Mutating a minibinder against a Pseudomonadota thioesterase

The target was a thioesterase from Pseudomonadota, with the sequence: MTDNPSSSSAPVRDPSPQTGVIEGDIHRYALRVFYEDTDAGGVVYHANYLGWFERARSDLLDMLGVDQRGAIDAGLGLYAVAEANLRYLASARLGDAVVIDTWAETIGRVSATLRQVARRGSVRLCEATVKVGFISPEGRPRRQPEAWQRAFASLVPISAEAAPDLGAAANSSKSGVAAAVSQSGTAGREGQE

The starting minibinder was: GSKEITVKAPPPKDEDLAEFYKNVRVNVEIPKPEEISKEDLEKLLEYLVKKPPGGTITIRLPG

In silico complex, binder last:
Amino acid sequence: MTDNPSSSSAPVRDPSPQTGVIEGDIHRYALRVFYEDTDAGGVVYHANYLGWFERARSDLLDMLGVDQRGAIDAGLGLYAVAEANLRYLASARLGDAVVIDTWAETIGRVSATLRQVARRGSVRLCEATVKVGFISPEGRPRRQPEAWQRAFASLVPISAEAAPDLGAAANSSKSGVAAAVSQSGTAGREGQE
Amino acid sequence: GSKEITVKAPPPKDEDLAEFYKNVRVNVEIPKPEEISKEDLEKLLEYLVKKPPGGTITIRLPG
């Protein structure tokens, strides 16, 4: 009874918030579709993907030790989205498990370009390229702390297939747009010529 | 036919941030326009205008 005071049986604790995992160069953040994410028919509203991507980026930064709140409170700066390009490929529905894959494409002194893909299993739902900038409280570009630049660099895929793979293999790996156009001509062009 | 919606979000009132957010660009492609209802599209626009205040938002609805 003198060895470990109270530590041999951990006290009851609150559950921890969900966190993602980093496997190799890719961050993966899982979520479940709840009714609040959907319309009355159980189809996820498009805007929710943007919120999901943002939560995944925030989880990633937390896992990398990037103290965003501390930086804001200290007047050091904050990350803000400078540019985003999104493409909606398929719908998620109530009860689906969705995973957000996030990795880095380029890292600059004041910015980083991230790639994000929301998927259900192997089915891509939405994909994005997001450029974030580190900015001062006055909105001017500011150099990212060096440690944070290194943390982002750990998520740049090191394989040759990942570098320019979107250009070389883009249609094979994400595909929905090009392939769908060739088969769904009636639906895709209803009411136009 | 195909449709493109372009909206310029008003800059934030915080003058310190207005220059940055003025230049924000968000481009959205929805290749299957039948998969987005009017309600859903309105919610998307509201989110994009409010969440990154400022900038130019373009939504493309081909077909």

All structures and binding outcomes described here were predicted by computation, and none was measured.

The first mutant, G63S, was predicted to leave the binder just as able to bind the target. Residue 63 is the binder's C-terminus, and neither glycine nor serine made a lasting contact there, so the added hydroxyl presumably had no partner. The starting design remained the reference, the best design so far and the parent of the next mutant.

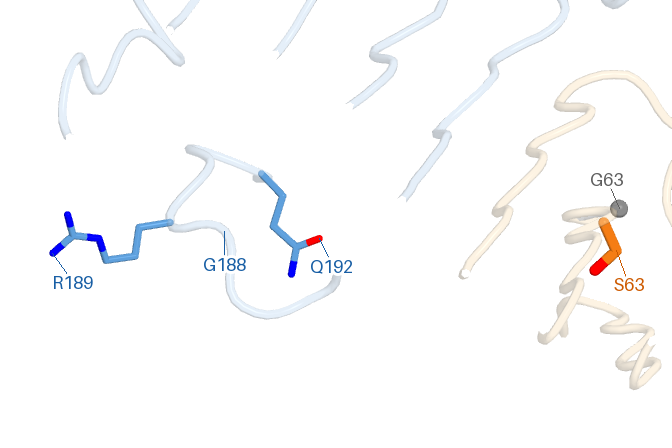
G63S is shown with the old residue in gray, the new one in orange, and target Gly188, Arg189 and Gln192 in blue. Throughout, dashed lines are the polar contacts of just the one model drawn; a bond that most other predictions lack is treated as absent in the text.

As far as modelled binding went, V26I was neutral. Val26, in the binder's second strand, rested against target Ala84, and isoleucine did the same. Both are β-branched and suit a strand, and the extra methyl group found no new partner. Valine stayed.

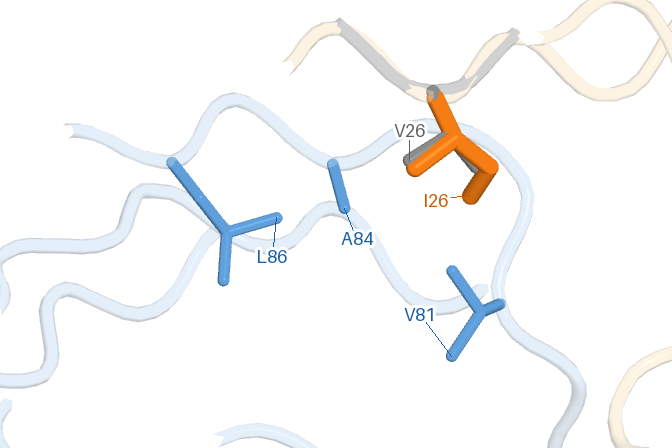
V26I is shown with target Val81, Ala84 and Leu86.

The predicted outcome of Y47I was a loss of binding. From the binder's second helix, Tyr47 lay against target Ala47 and Leu50 and hydrogen-bonded to the backbone of target Gly51. Isoleucine kept the nonpolar contacts but could not make that bond. The reach and broad face of the ring, or its hydroxyl, probably suited this target helix better than a short, branched side chain. Tyrosine was retained.

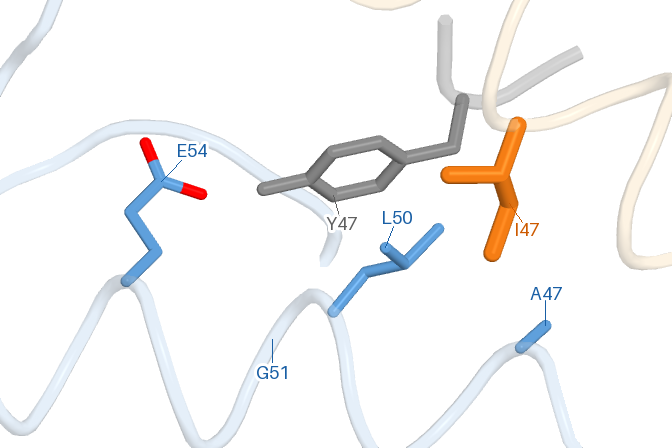
Y47I is shown with target Ala47, Leu50, Gly51 and Glu54.

For the L48R mutant, the computed strength of binding shrank sharply. Leu48, in the same binder helix, had leaned on target Leu50, whereas arginine found no stable partner and the binder shifted on the target. Binder Phe20 came away from target Val81 and Ala82, and binder Tyr47 from target Ala47. Binder Pro31 now touched target Tyr88, and binder Asp40 bonded to the backbone of target Ala47, but these gains did not compensate. A long, charged side chain at a hydrophobic contact had probably unsettled the wider interface, and the mutation was dropped.

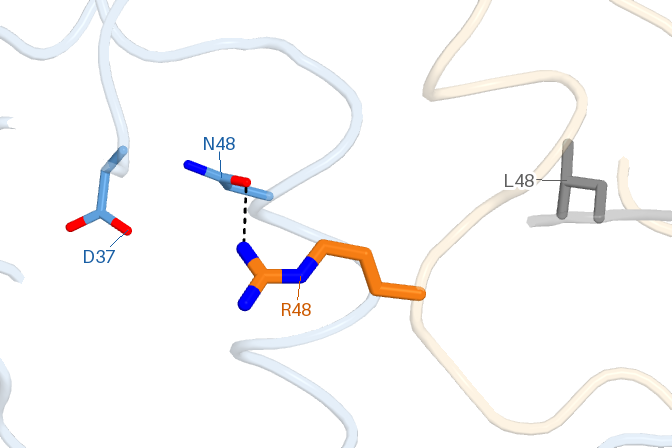
L48R is shown with target Asp37 and Asn48, the old binder superimposed on the new pose.

Binding was next modelled for D40S, which neither helped nor hurt. Asp40, earlier in the binder's second helix, sat against target Tyr45 and His46 and hydrogen-bonded to both the backbone and the side chain of that histidine. Serine lost the packing but kept the bonds, while binder Tyr47 gained a hydrogen bond to target Glu54. Hydrogen bonding may therefore have mattered more here than charge or bulk. The reference was unchanged.

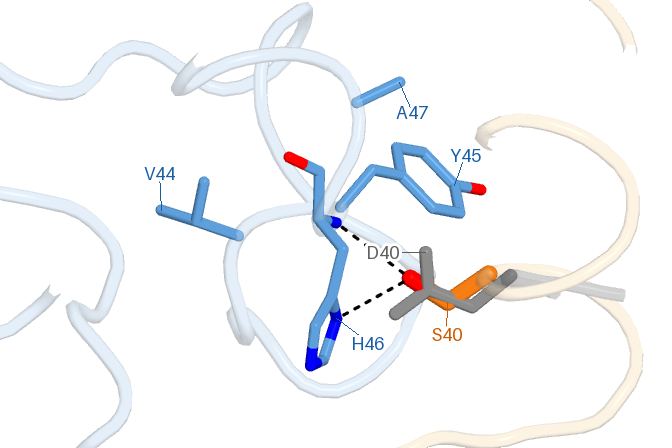
D40S is shown with target Val44, Tyr45, His46 and Ala47.

The R25V mutant was predicted to be less able to bind the target. Arg25, in the binder's second strand, made main-chain hydrogen bonds with target Ala82 and Ala84, and valine preserved them, so the contacts did not explain the loss. Arginine was kept.

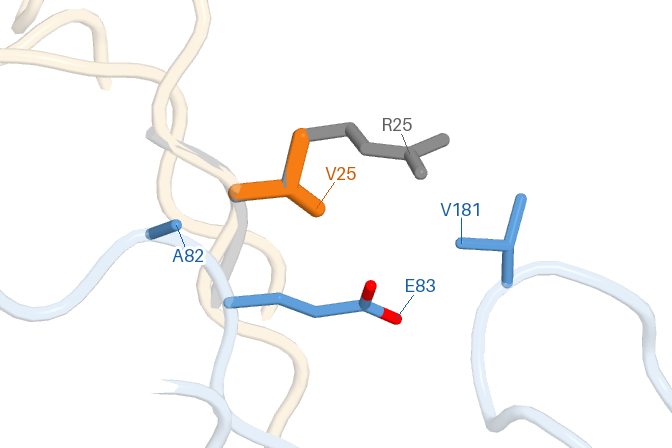
R25V is shown with target Ala82, Glu83 and Val181.

For predicted binding, D16A was beneficial. Asp16, in the binder's first helix, lay against target Glu138, and alanine held the same contact. The likeliest explanation was that the mutation relieved repulsion between neighbouring carboxylates. This mutant became the reference.

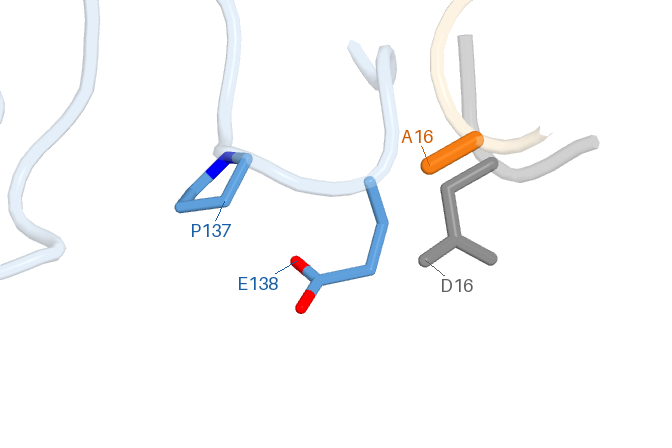
D16A is shown with target Pro137 and Glu138.

On that background, the computed outcome of L17Y was no real change in binding. Leu17, also in the binder's first helix, only grazed target Ile135, Ser136, Pro137 and Gly139. Tyrosine settled more firmly against target Ile135 and Gly139, but the closer fit apparently offered little, and it was not carried forward.

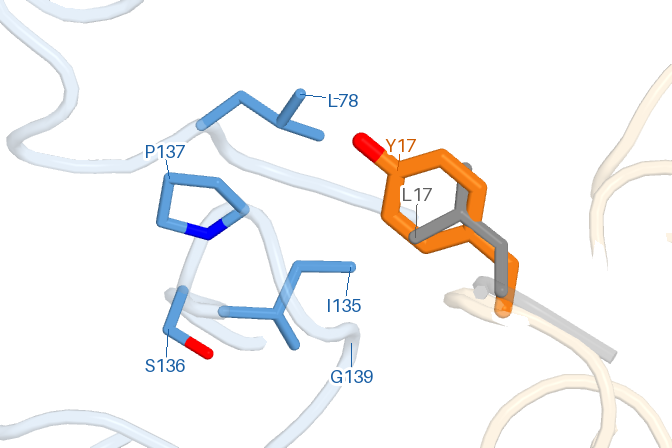
L17Y is shown with target Leu78, Ile135, Ser136, Pro137 and Gly139.

For the P52T mutant, the predicted strength of binding grew. Residue 52 lay in the loop after the binder's second helix, and neither proline nor threonine made a persistent contact with the target, so the contacts offered no direct explanation. Replacing proline frees the backbone and restores an amide hydrogen, which might have eased the end of the helix. The reference now carried D16A and P52T.

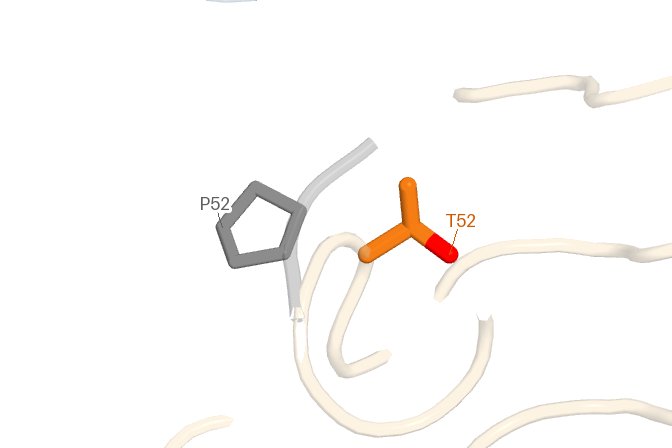
P52T is shown with no target residue near enough to be drawn.

Binding was then computed for P31E, which made it neither stronger nor weaker. Pro31, in the loop after the binder's second strand, touched only target Arg87. Glutamate lay along target Arg87, Tyr88 and Leu89, forming a salt bridge with the arginine and a main-chain hydrogen bond with the tyrosine. Elsewhere, binder Glu35 gained a hydrogen bond to target Ser91, and binder Phe20 lost touch with target Gly139. The cost of ordering and desolvating a flexible, charged residue may have cancelled the gains. Proline stayed.

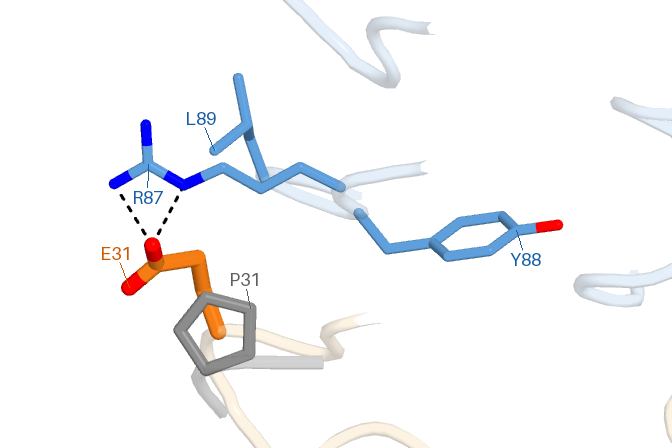
P31E is shown with target Arg87, Tyr88 and Leu89.

The E29D mutant was predicted to bind just as well as the reference. There, Glu29 in the binder's second strand made main-chain hydrogen bonds with target Leu86 and Tyr88 and lay against target Arg87, with which it formed a salt bridge. The shorter aspartate preserved all of this, which probably explained the tie, although binder Ile30 slipped off target Tyr88. The mutation was not adopted.

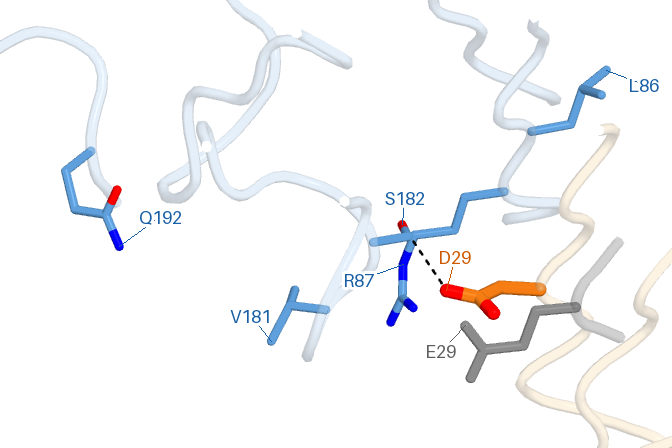
E29D is shown with target Leu86, Arg87, Val181, Ser182 and Gln192.

In terms of modelled binding, L48I was neutral. Isoleucine met target Leu50 as leucine had, although binder Phe20 lost its contact with target Gly139 and binder Ile30 its contact with target His46. Set beside the arginine mutant, this suggested that the position needed a hydrophobic side chain but was lenient about its branching. The reference kept leucine.

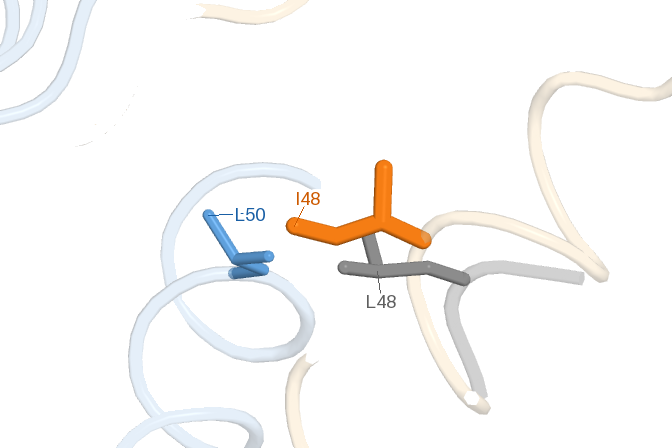
L48I is shown with target Leu50.

L17Y was tried again, now with P52T present, and the predicted outcome was no appreciable change in binding. Binder Leu17 only brushed the target stretch from Ile135 to Gly139. Tyrosine made fuller contact with target Leu78, Ile135, Pro137 and Gly139, while binder Phe20 drew away from that glycine. Extra aromatic surface here again seemed to add little, and the reference stood.

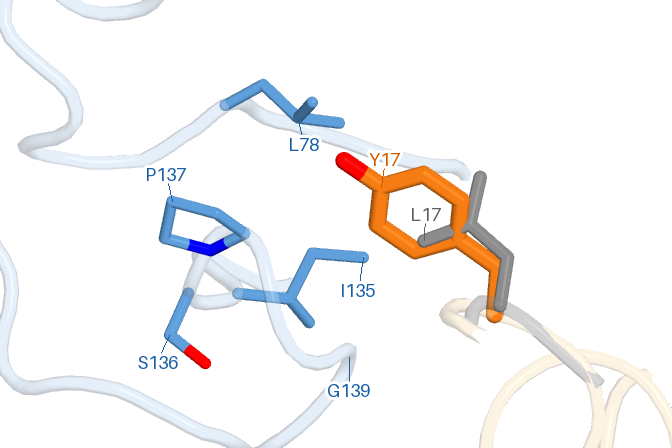
L17Y is shown with target Leu78, Ile135, Ser136, Pro137 and Gly139, the old binder superimposed on the new pose.

For the A16N mutant, the computed strength of binding persisted. Asparagine sat against target Glu138 just as alanine did. Because asparagine is about the size of aspartate but uncharged, this supported the idea that the earlier gain came from removing the charge rather than from shrinking the side chain. Alanine was retained.

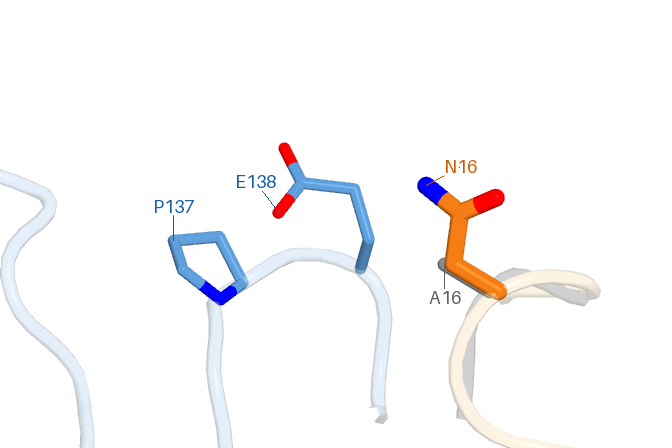
A16N is shown with target Pro137 and Glu138, the old binder superimposed on the new pose.

Binding was modelled for E29Q, which neither helped nor hurt. Glutamine kept the main-chain bonds to target Leu86 and Tyr88 and still lay against target Arg87, but the salt bridge was gone. Together with E29D, this implied that strand pairing counted for more than charge at this binder position. Glutamate stayed.

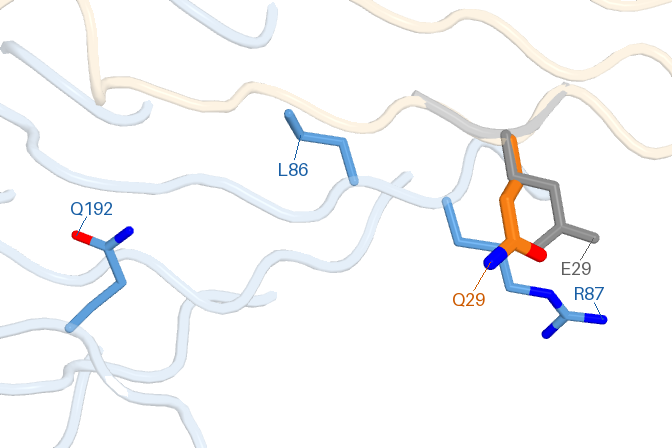
E29Q is shown with target Leu86, Arg87 and Gln192.

The K51N mutation was predicted to leave the binder equally able to bind. Lys51, at the end of the binder's second helix, formed a salt bridge with target Glu54, whereas asparagine made no sustained contact. Ion pairs open to solvent often contribute little net energy, which may have been the case here. The mutation was not kept.

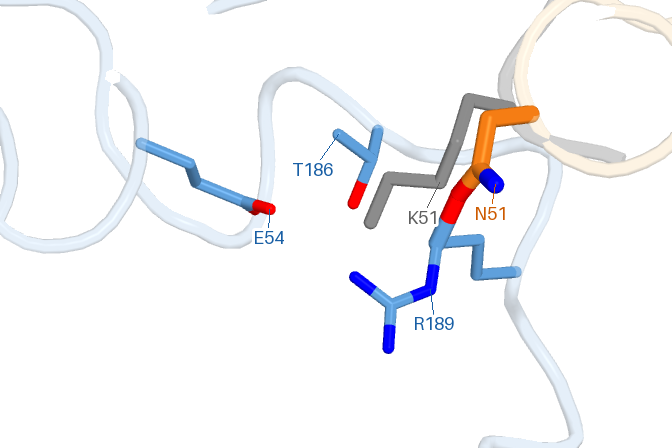
K51N is shown with target Glu54, Thr186 and Arg189.

The best design overall carried D16A and P52T. It was predicted to bind better than the starting design, and its interface was modelled with confidence. Its sequence was: GSKEITVKAPPPKDEALAEFYKNVRVNVEIPKPEEISKEDLEKLLEYLVKKTPGGTITIRLPG

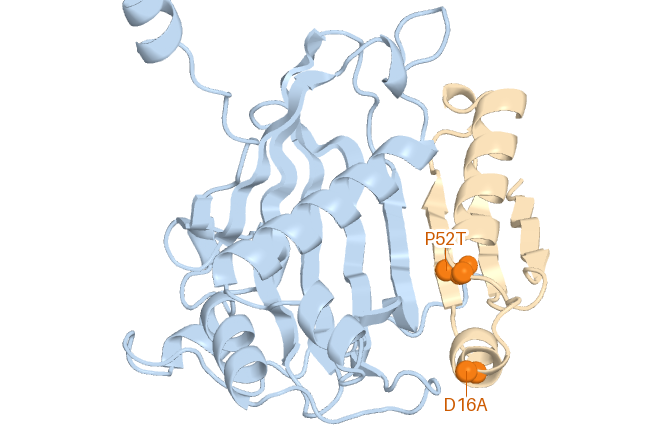
The final complex is shown with the target in pale blue, the binder in pale orange, and the side chains changed by D16A and P52T as orange spheres.

Taken together, the predictions favored a binder that paired a strand with target residues Ala82 to Tyr88, through the main chain of binder Arg25, Asn27 and Glu29. The intervening Val26, Val28 and Ile30 supplied nonpolar contacts. Binder position 26 accepted valine or isoleucine and position 29 an acid or an amide, while position 25 did better with arginine than valine, for reasons that remained unclear. In the binder's first helix, Phe20, never itself mutated, covered target Ala80, Val81, Ala82, Ile135 and Gly139, and an uncharged residue was preferred at position 16, beside target Glu138.

In the binder's second helix, the models favored a hydrophobic residue at 48 against target Leu50 and tyrosine over isoleucine at 47. That tyrosine's bond to target Gly51 was absent from the final design, so its ring may have been the more useful part. Either aspartate or serine at binder position 40 served as a hydrogen-bonding partner for target His46, and just past the helix threonine was preferred to proline at 52. The things to avoid were an acid at 16, valine at 25, a shorter branched side chain at 47 and, above all, arginine at 48. Neither more bulk at 17 nor a new salt bridge at 31 improved predicted binding, and the salt bridges at 29 and 51 could each be removed without evident cost.